# Minibinder design against a Lactobacillaceae acyl-CoA hydrolase

The target was an acyl-CoA hydrolase from Lactobacillaceae, a type of enzyme that cleaves thioesters of coenzyme A.

Target sequence: MSNQSQPQIVTCRQTLSVTNHRVLASDLNHHDTVYGGRLLEMLDGTASISASRAARVDTVTASLDQLNFIAPYQLEDSFCIETYVSGIGGRSLEVFAKIIGEHLDSGERYLGLTAFLTFVIPEKGIQLPTLQPITAEEKMVCAGFSDRKAQRIANLQRQKEFQAGLSLKHPWDLN

Starting minibinder, 65 residues: NDEEFRRSFRKLLNQVRNLLDDDDDDDDRDLIEVAIERLKRRFARRFGISPSTVSAMLRRALAQQ

Backbone model:
Amino acid sequence: MSNQSQPQIVTCRQTLSVTNHRVLASDLNHHDTVYGGRLLEMLDGTASISASRAARVDTVTASLDQLNFIAPYQLEDSFCIETYVSGIGGRSLEVFAKIIGEHLDSGERYLGLTAFLTFVIPEKGIQLPTLQPITAEEKMVCAGFSDRKAQRIANLQRQKEFQAGLSLKHPWDLN
Amino acid sequence: NDEEFRRSFRKLLNQVRNLLDDDDDDDDRDLIEVAIERLKRRFARRFGISPSTVSAMLRRALAQQ
Repeated sequence: MSNQSQPQIVTCRQTLSVTNHRVLASDLNHHDTVYGGRLLEMLDGTASISASRAARVDTVTASLDQLNFIAPYQLEDSFCIETYVSGIGGRSLEVFAKIIGEHLDSGERYLGLTAFLTFVIPEKGIQLPTLQPITAEEKMVCAGFSDRKAQRIANLQRQKEFQAGLSLKHPWDLN
Repeated sequence: NDEEFRRSFRKLLNQVRNLLDDDDDDDDRDLIEVAIERLKRRFARRFGISPSTVSAMLRRALAQQ
């Protein structure tokens, strides 16, 4: 029997997930910056933990939105992926992600990437908690959720029509 | 292994049924469609079969009852 009576409240910090990574030569492309695909793999993994901490059940990644590559990460750097829940829908959770780079020799920190991920809950009867942002950053991020959700829904609908027009033929057969 | 496949498919079927069973017409409908497709592809990858085969299995199972 749960100790919590109702309602359930979760802070953004209680959902915080962190992955620290030192840049290795194997992470780099031919421009000596970290491959975007490497960042996206680690981003999804870290963000899924934030989603699970709020939902406490299995979740499925459904969307990656507003991915912004702001600055590259380099061999002499580390980067820290920080994620926390930034919005809660009826059967979905939005997670905000930022990746902070650090020049290891100087300790200087910089913002290199931001994104939002949305997770859907396949299990029935799950009552999601009420989200409570605390810090100024969290309040700013969470305040934008309704607009981001509306944009996400509109984009998904536009993408259905766009995708229906894409060719599935082998690229070497016809134009 | 045959038992694992059946148990895993039963789980997938329940997840899909739960995602399709909504009365609230909330804003998550398009996201739910994406989630169903990702669940099908995850199952297909785990068991080495095509997503279209998984879809056919789901369609058959959902038509019963």

The site combined a largely nonpolar strand surface (target V60, A62, T118, V120), loops around target R91 and P122, and a basic helix carrying target K149 and K160. The binder met it with helices 1 and 2 and the acidic loop between them. Every statement about binding here rests on prediction, with structures and outcomes alike computed rather than measured. Each round mutated the parent, meaning the best design so far.

## Helix 1 and the strand surface

Round 1 combined N18Y, L19V, D26P and E33K, and predicted affinity decreased. In the parent, binder N18 hydrogen-bonded through its backbone to target R91, L19 rested on target P122, and E33 paired with target K160. Lysine at 33 may have repelled that partner, but the variant could not be placed reliably and no mutation was isolated.

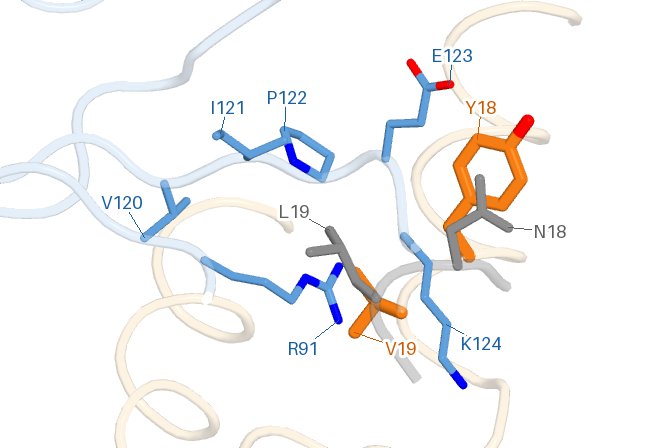
N18Y and L19V near target R91, P122 and K124, with old side chains gray, new ones orange and target residues blue. Here and below, any dashes link polar atoms that lie close in one sampled model; the text follows the consensus of the predictions, so the two can differ.

Round 2, D26Y with A35F, brought a large predicted loss. Binder D26 had no stable partner, whereas A35 sat against target V60 and V120. A phenyl ring plausibly overfilled that space, although no dependable model emerged to show it.

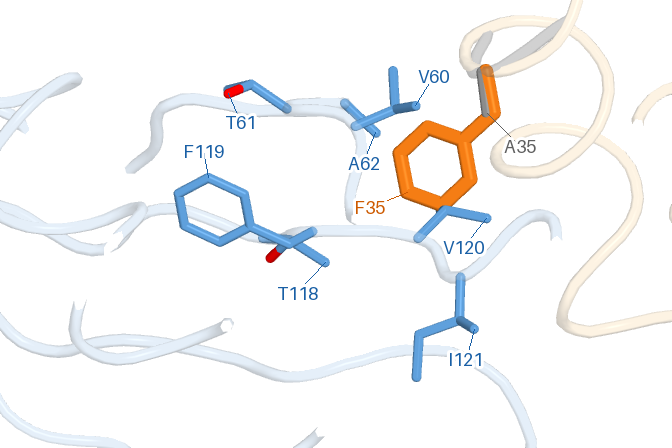
A35F against target V60 and V120, with the variant overlaid on the parent's pose.

In round 3, N18D, D27E, A35F and R38Y had a strongly negative predicted effect. Binder D27 had touched target I153, and R38 had hydrogen-bonded to the backbone of target T61. The binding mode became uncertain, with F35 again one suspect among several.

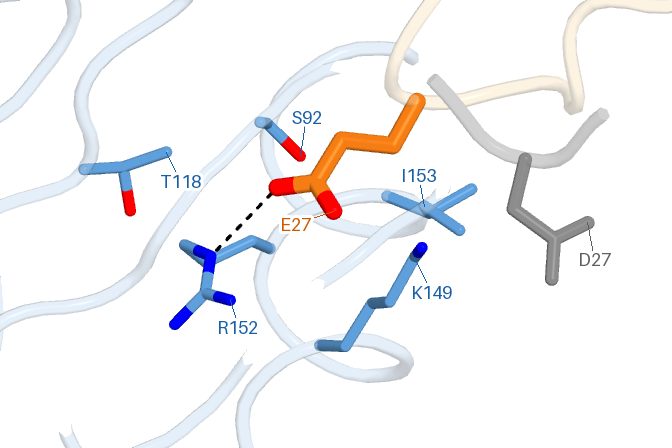
D27E near target K149, R152 and I153.

Round 4 tried N18E alone and gave a predicted loss. Binder N18 had lain against target K124, so an acid might have seemed suitable. Its length or charge may instead have fitted poorly, but the modelled complex was too uncertain to tell.

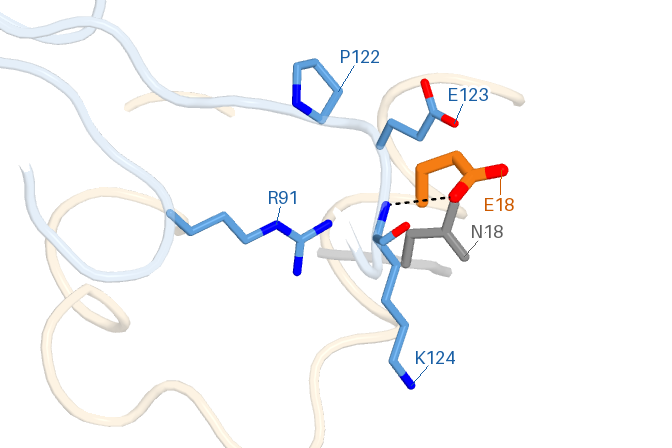
N18E beside target R91, P122 and K124.

## The target loops and neighboring strands

Round 5 introduced N14R and D28E for a predicted gain, and both were kept. Binder R14 formed a salt bridge with target E123, where asparagine had found no steady partner. Binder E28 retained aspartate's hydrogen bonds to target S92 and the R91 backbone, adding one to the target G90 backbone and a salt bridge to target K149. The extra methylene probably helped the carboxylate reach these donors, though either mutation could have supplied the gain.

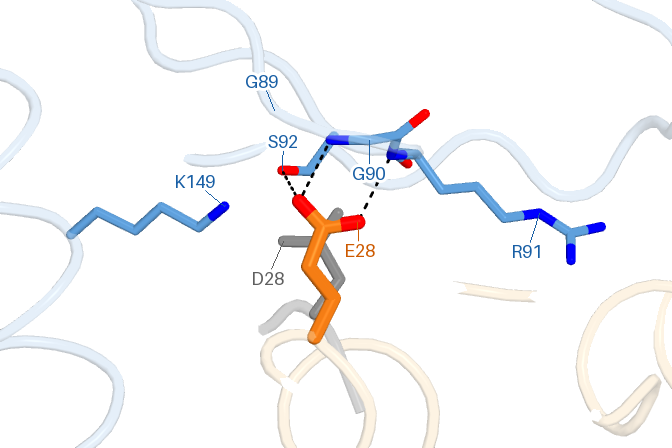
D28E among target G90, R91, S92 and K149.

With N18Y, L19F, D23Q and V34W in round 6, predicted affinity decreased sharply. Aromatic rings replaced binder side chains that had fitted against target K124, P122 and A62. Crowding was a reasonable guess, but no trustworthy placement was found.

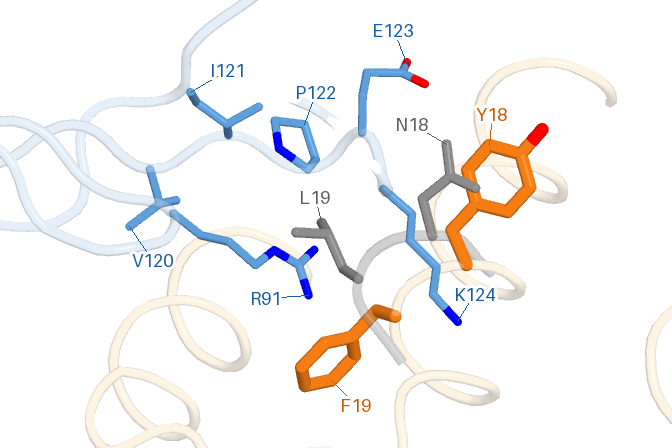
N18Y and L19F near target R91, P122 and K124.

Round 7 made the single mutation A35Q, at a large predicted loss. The binder's alanine had contacted target V120, and the variant had no convincing docked position. A longer, polar side chain presumably lacked both room and hydrogen-bond partners on this nonpolar patch.

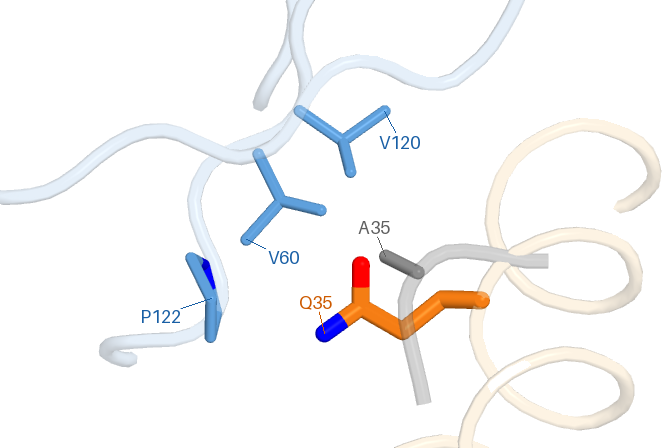
A35Q facing target V60, V120 and P122.

Round 8 tested Q15Y, and the predicted effect was positive. Binder Q15 had touched target P122 and hydrogen-bonded to target E123; tyrosine lay against both. Aromatic rings pack well on proline, which may have outweighed the loss of binder N18's hydrogen bonds in this model. Y15 passed into the parent.

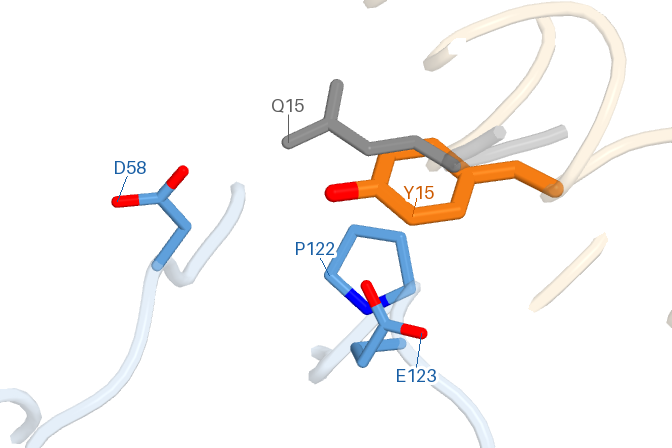
Q15Y beside target D58, P122 and E123.

In round 9, R14N, Y15M, N18D and E28D produced a large predicted loss. The salt bridge from binder position 14 to target E123 vanished, as did one from binder K11 to target D58. Binder M15 still touched target P122, and D28 still bonded to the target loop and K149, so the shorter acid could not simply be blamed.

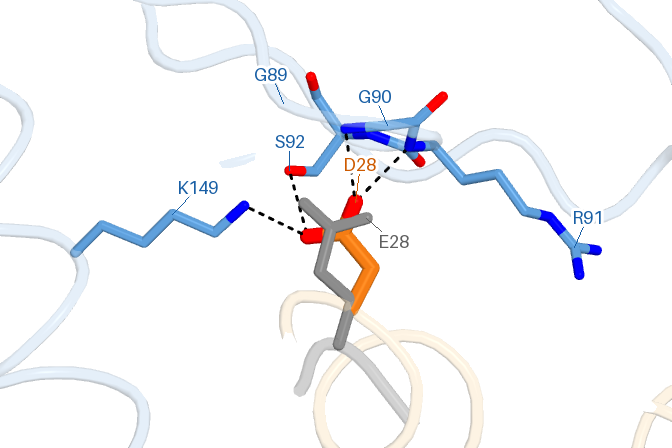
E28D among target G90, R91, S92 and K149.

Round 10 carried Y15Q, R42Q, P51R and L62R, and predicted affinity decreased. Binder position 42 only grazed target V60, while 51 and 62 in helix 3 made no lasting contact before or after. Removing the tyrosine ring from target P122 was the likeliest cause, in line with round 8.

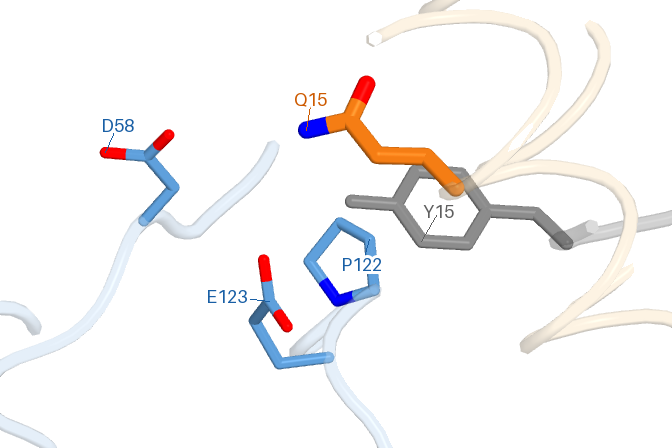
Y15Q beside target D58, P122 and E123.

## Helix 2 along the strands and the target helix

E33D, in round 11, left predicted affinity essentially unchanged and was not kept. The shorter acid lost its salt bridge to target K160. Either that pair contributed little, or shifts elsewhere, including a hydrogen bond from binder Y15 to target D58, offset it.

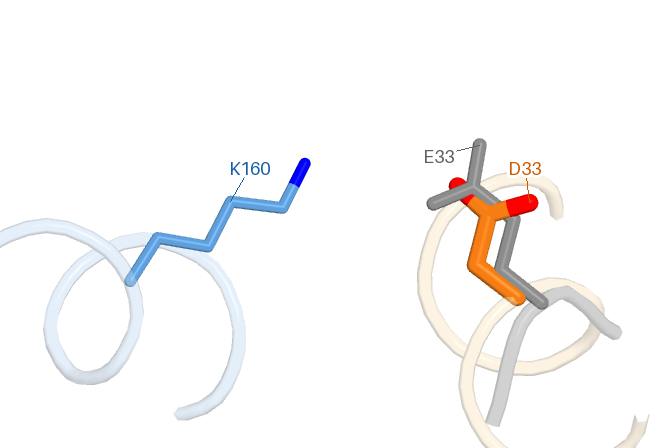
E33D near target K160.

Round 12 tried A35I, with a negative predicted effect. Isoleucine contacted target V120 and P122 instead of V60 and V120. Along the same helix, binder D30 lost target L156 and K160, and L31 lost target R152. The branched side chain apparently displaced helix 2, consistent with the other enlargements at 35.

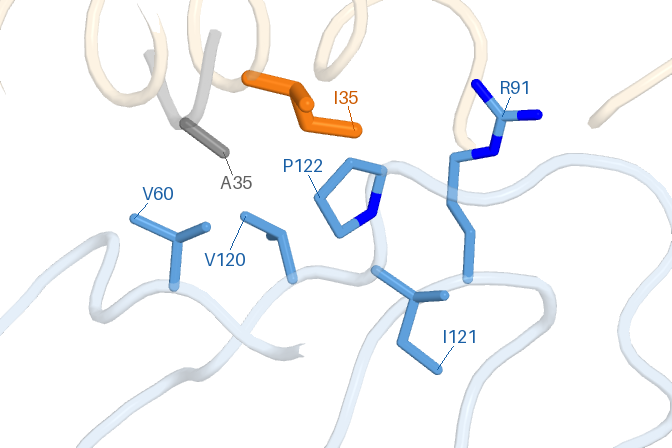
A35I against target V60, V120 and P122.

Round 13 brought N1S, D30P, V34A and R38E, and predicted affinity increased, so all four were carried forward. At binder position 30, a salt bridge to target K160 gave way to proline packing across target I153, L156 and Q157. Proline is well tolerated at the start of a helix and offers a nonpolar ring, which may have helped. Binder A34 still touched target A62, E38 kept target V60 but lost the bond to the target T61 backbone, and S1 made no stable contact. Their separate contributions remained unknown.

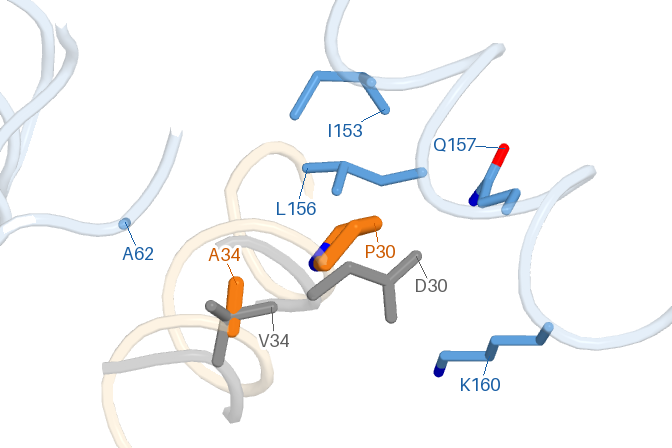
D30P and V34A near target A62, I153, L156 and Q157.

## The end of helix 1 and the acidic loop

Round 14 paired L19F with R42P, and the predicted loss was large. Binder F19 extended leucine's contact with target P122 to target R91, V120 and I121, while N18 lost its backbone bond to target R91. Binder R42 had only brushed the target, but proline there could have disrupted helix 2. Either strain from the ring or helix damage might have outweighed the added contacts.

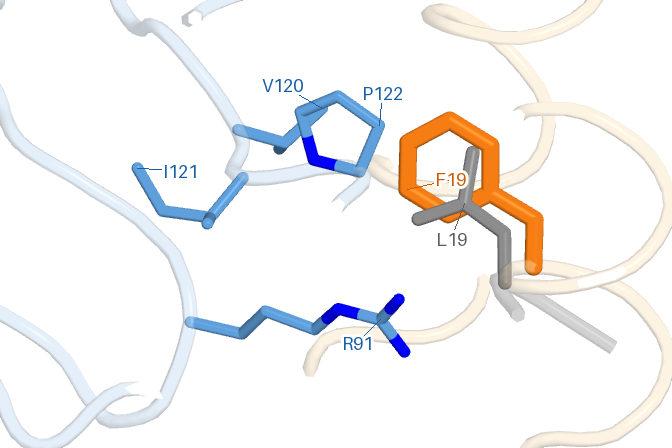
L19F among target R91, V120, I121 and P122.

For N18Q, D27T, E28L and P30F in round 15, the predicted effect was strongly negative. Leucine could not reproduce binder E28's polar bonds to target G90, R91, S92 and K149, and phenylalanine replaced the compact proline against the target helix. Both were plausible causes, though the variant's position on the target was unresolved.

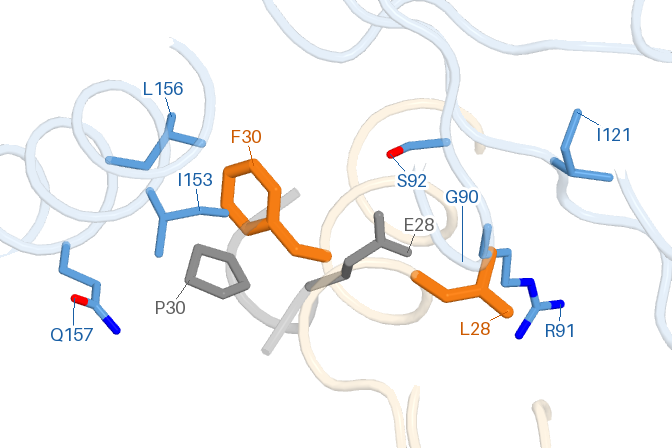
E28L and P30F near target G90, S92, I153 and L156, with the variant overlaid on the parent's pose.

Round 16 made only D25N, which yielded a predicted gain and became the parent. Aspartate had no consistent contact, whereas asparagine settled against target G90. Binder D22 also gained contact with target R91, although D21 lost its salt bridge to target K124 and E28 its packing on target G90. Removing a charge may have eased repulsion within the acidic loop.

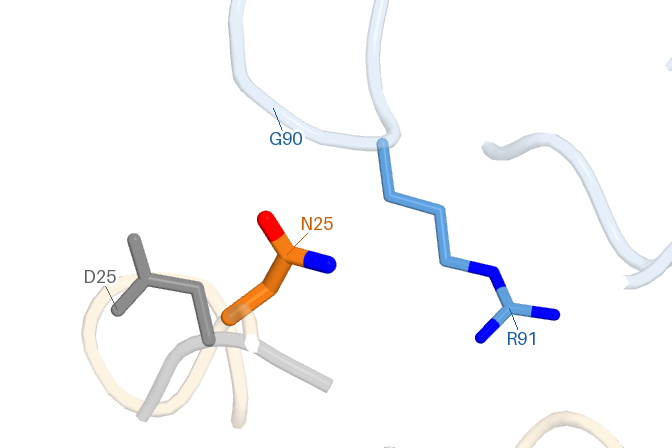
D25N beside target G90 and R91.

Round 17 combined N18W, D27M, E38Y and L39M, and predicted affinity decreased steeply. The mutations removed binder N18, which had bonded to the target P122 backbone, and D27, which had paired with target K149. They also altered the side chains resting on target V60. Without a reliable structure, the cause could not be narrowed down.

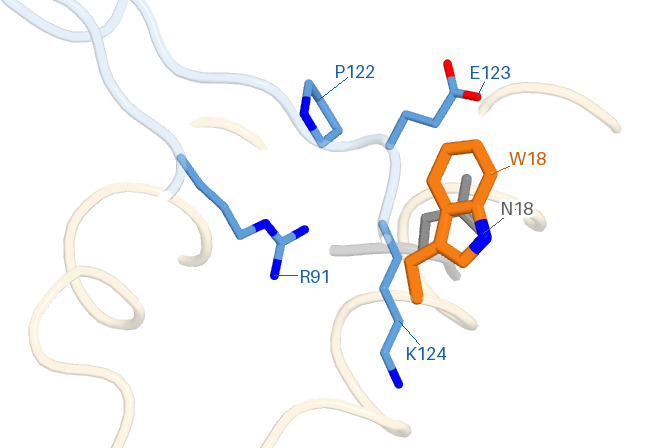
N18W near target R91, P122 and K124.

## The whole interface

The best design came from round 16 and showed a large predicted gain over the start. It carried N1S, N14R, Q15Y, D25N, D28E, D30P, V34A and R38E.

Final sequence: SDEEFRRSFRKLLRYVRNLLDDDDNDDERPLIEAAIEELKRRFARRFGISPSTVSAMLRRALAQQ

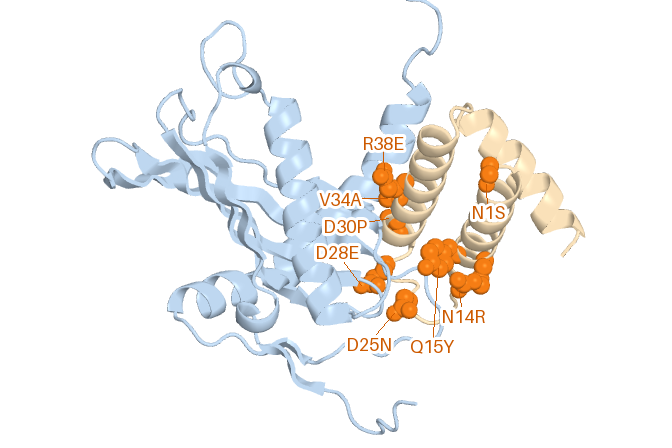
The final complex, with the target pale blue, the binder pale orange and side chains that differ from the start as orange spheres.

On binder helix 1, the predictions favored tyrosine at 15 against target P122 and D58, asparagine at 18 beside target K124, and arginine at 14 opposite target E123. In the binder loop, they favored neutral asparagine at 25 by target G90 and glutamate at 28 bonding to target G90, R91, S92 and K149. On helix 2, they favored proline at 30 and the unchanged leucine at 31 against the target helix, with alanines at 34 and 35 over the strands. Single mutations supported the choices at 15, 18, 25 and 35, while the rest depended on combined mutations or contacts alone.

The predictions argued most clearly against enlarging binder A35, and every variant that replaced N18 also fared worse. Losing the acid at 28, adding aromatic bulk at 19, 30, 34 or 38, and putting proline at 42 were disfavored too, though only in combination with other mutations.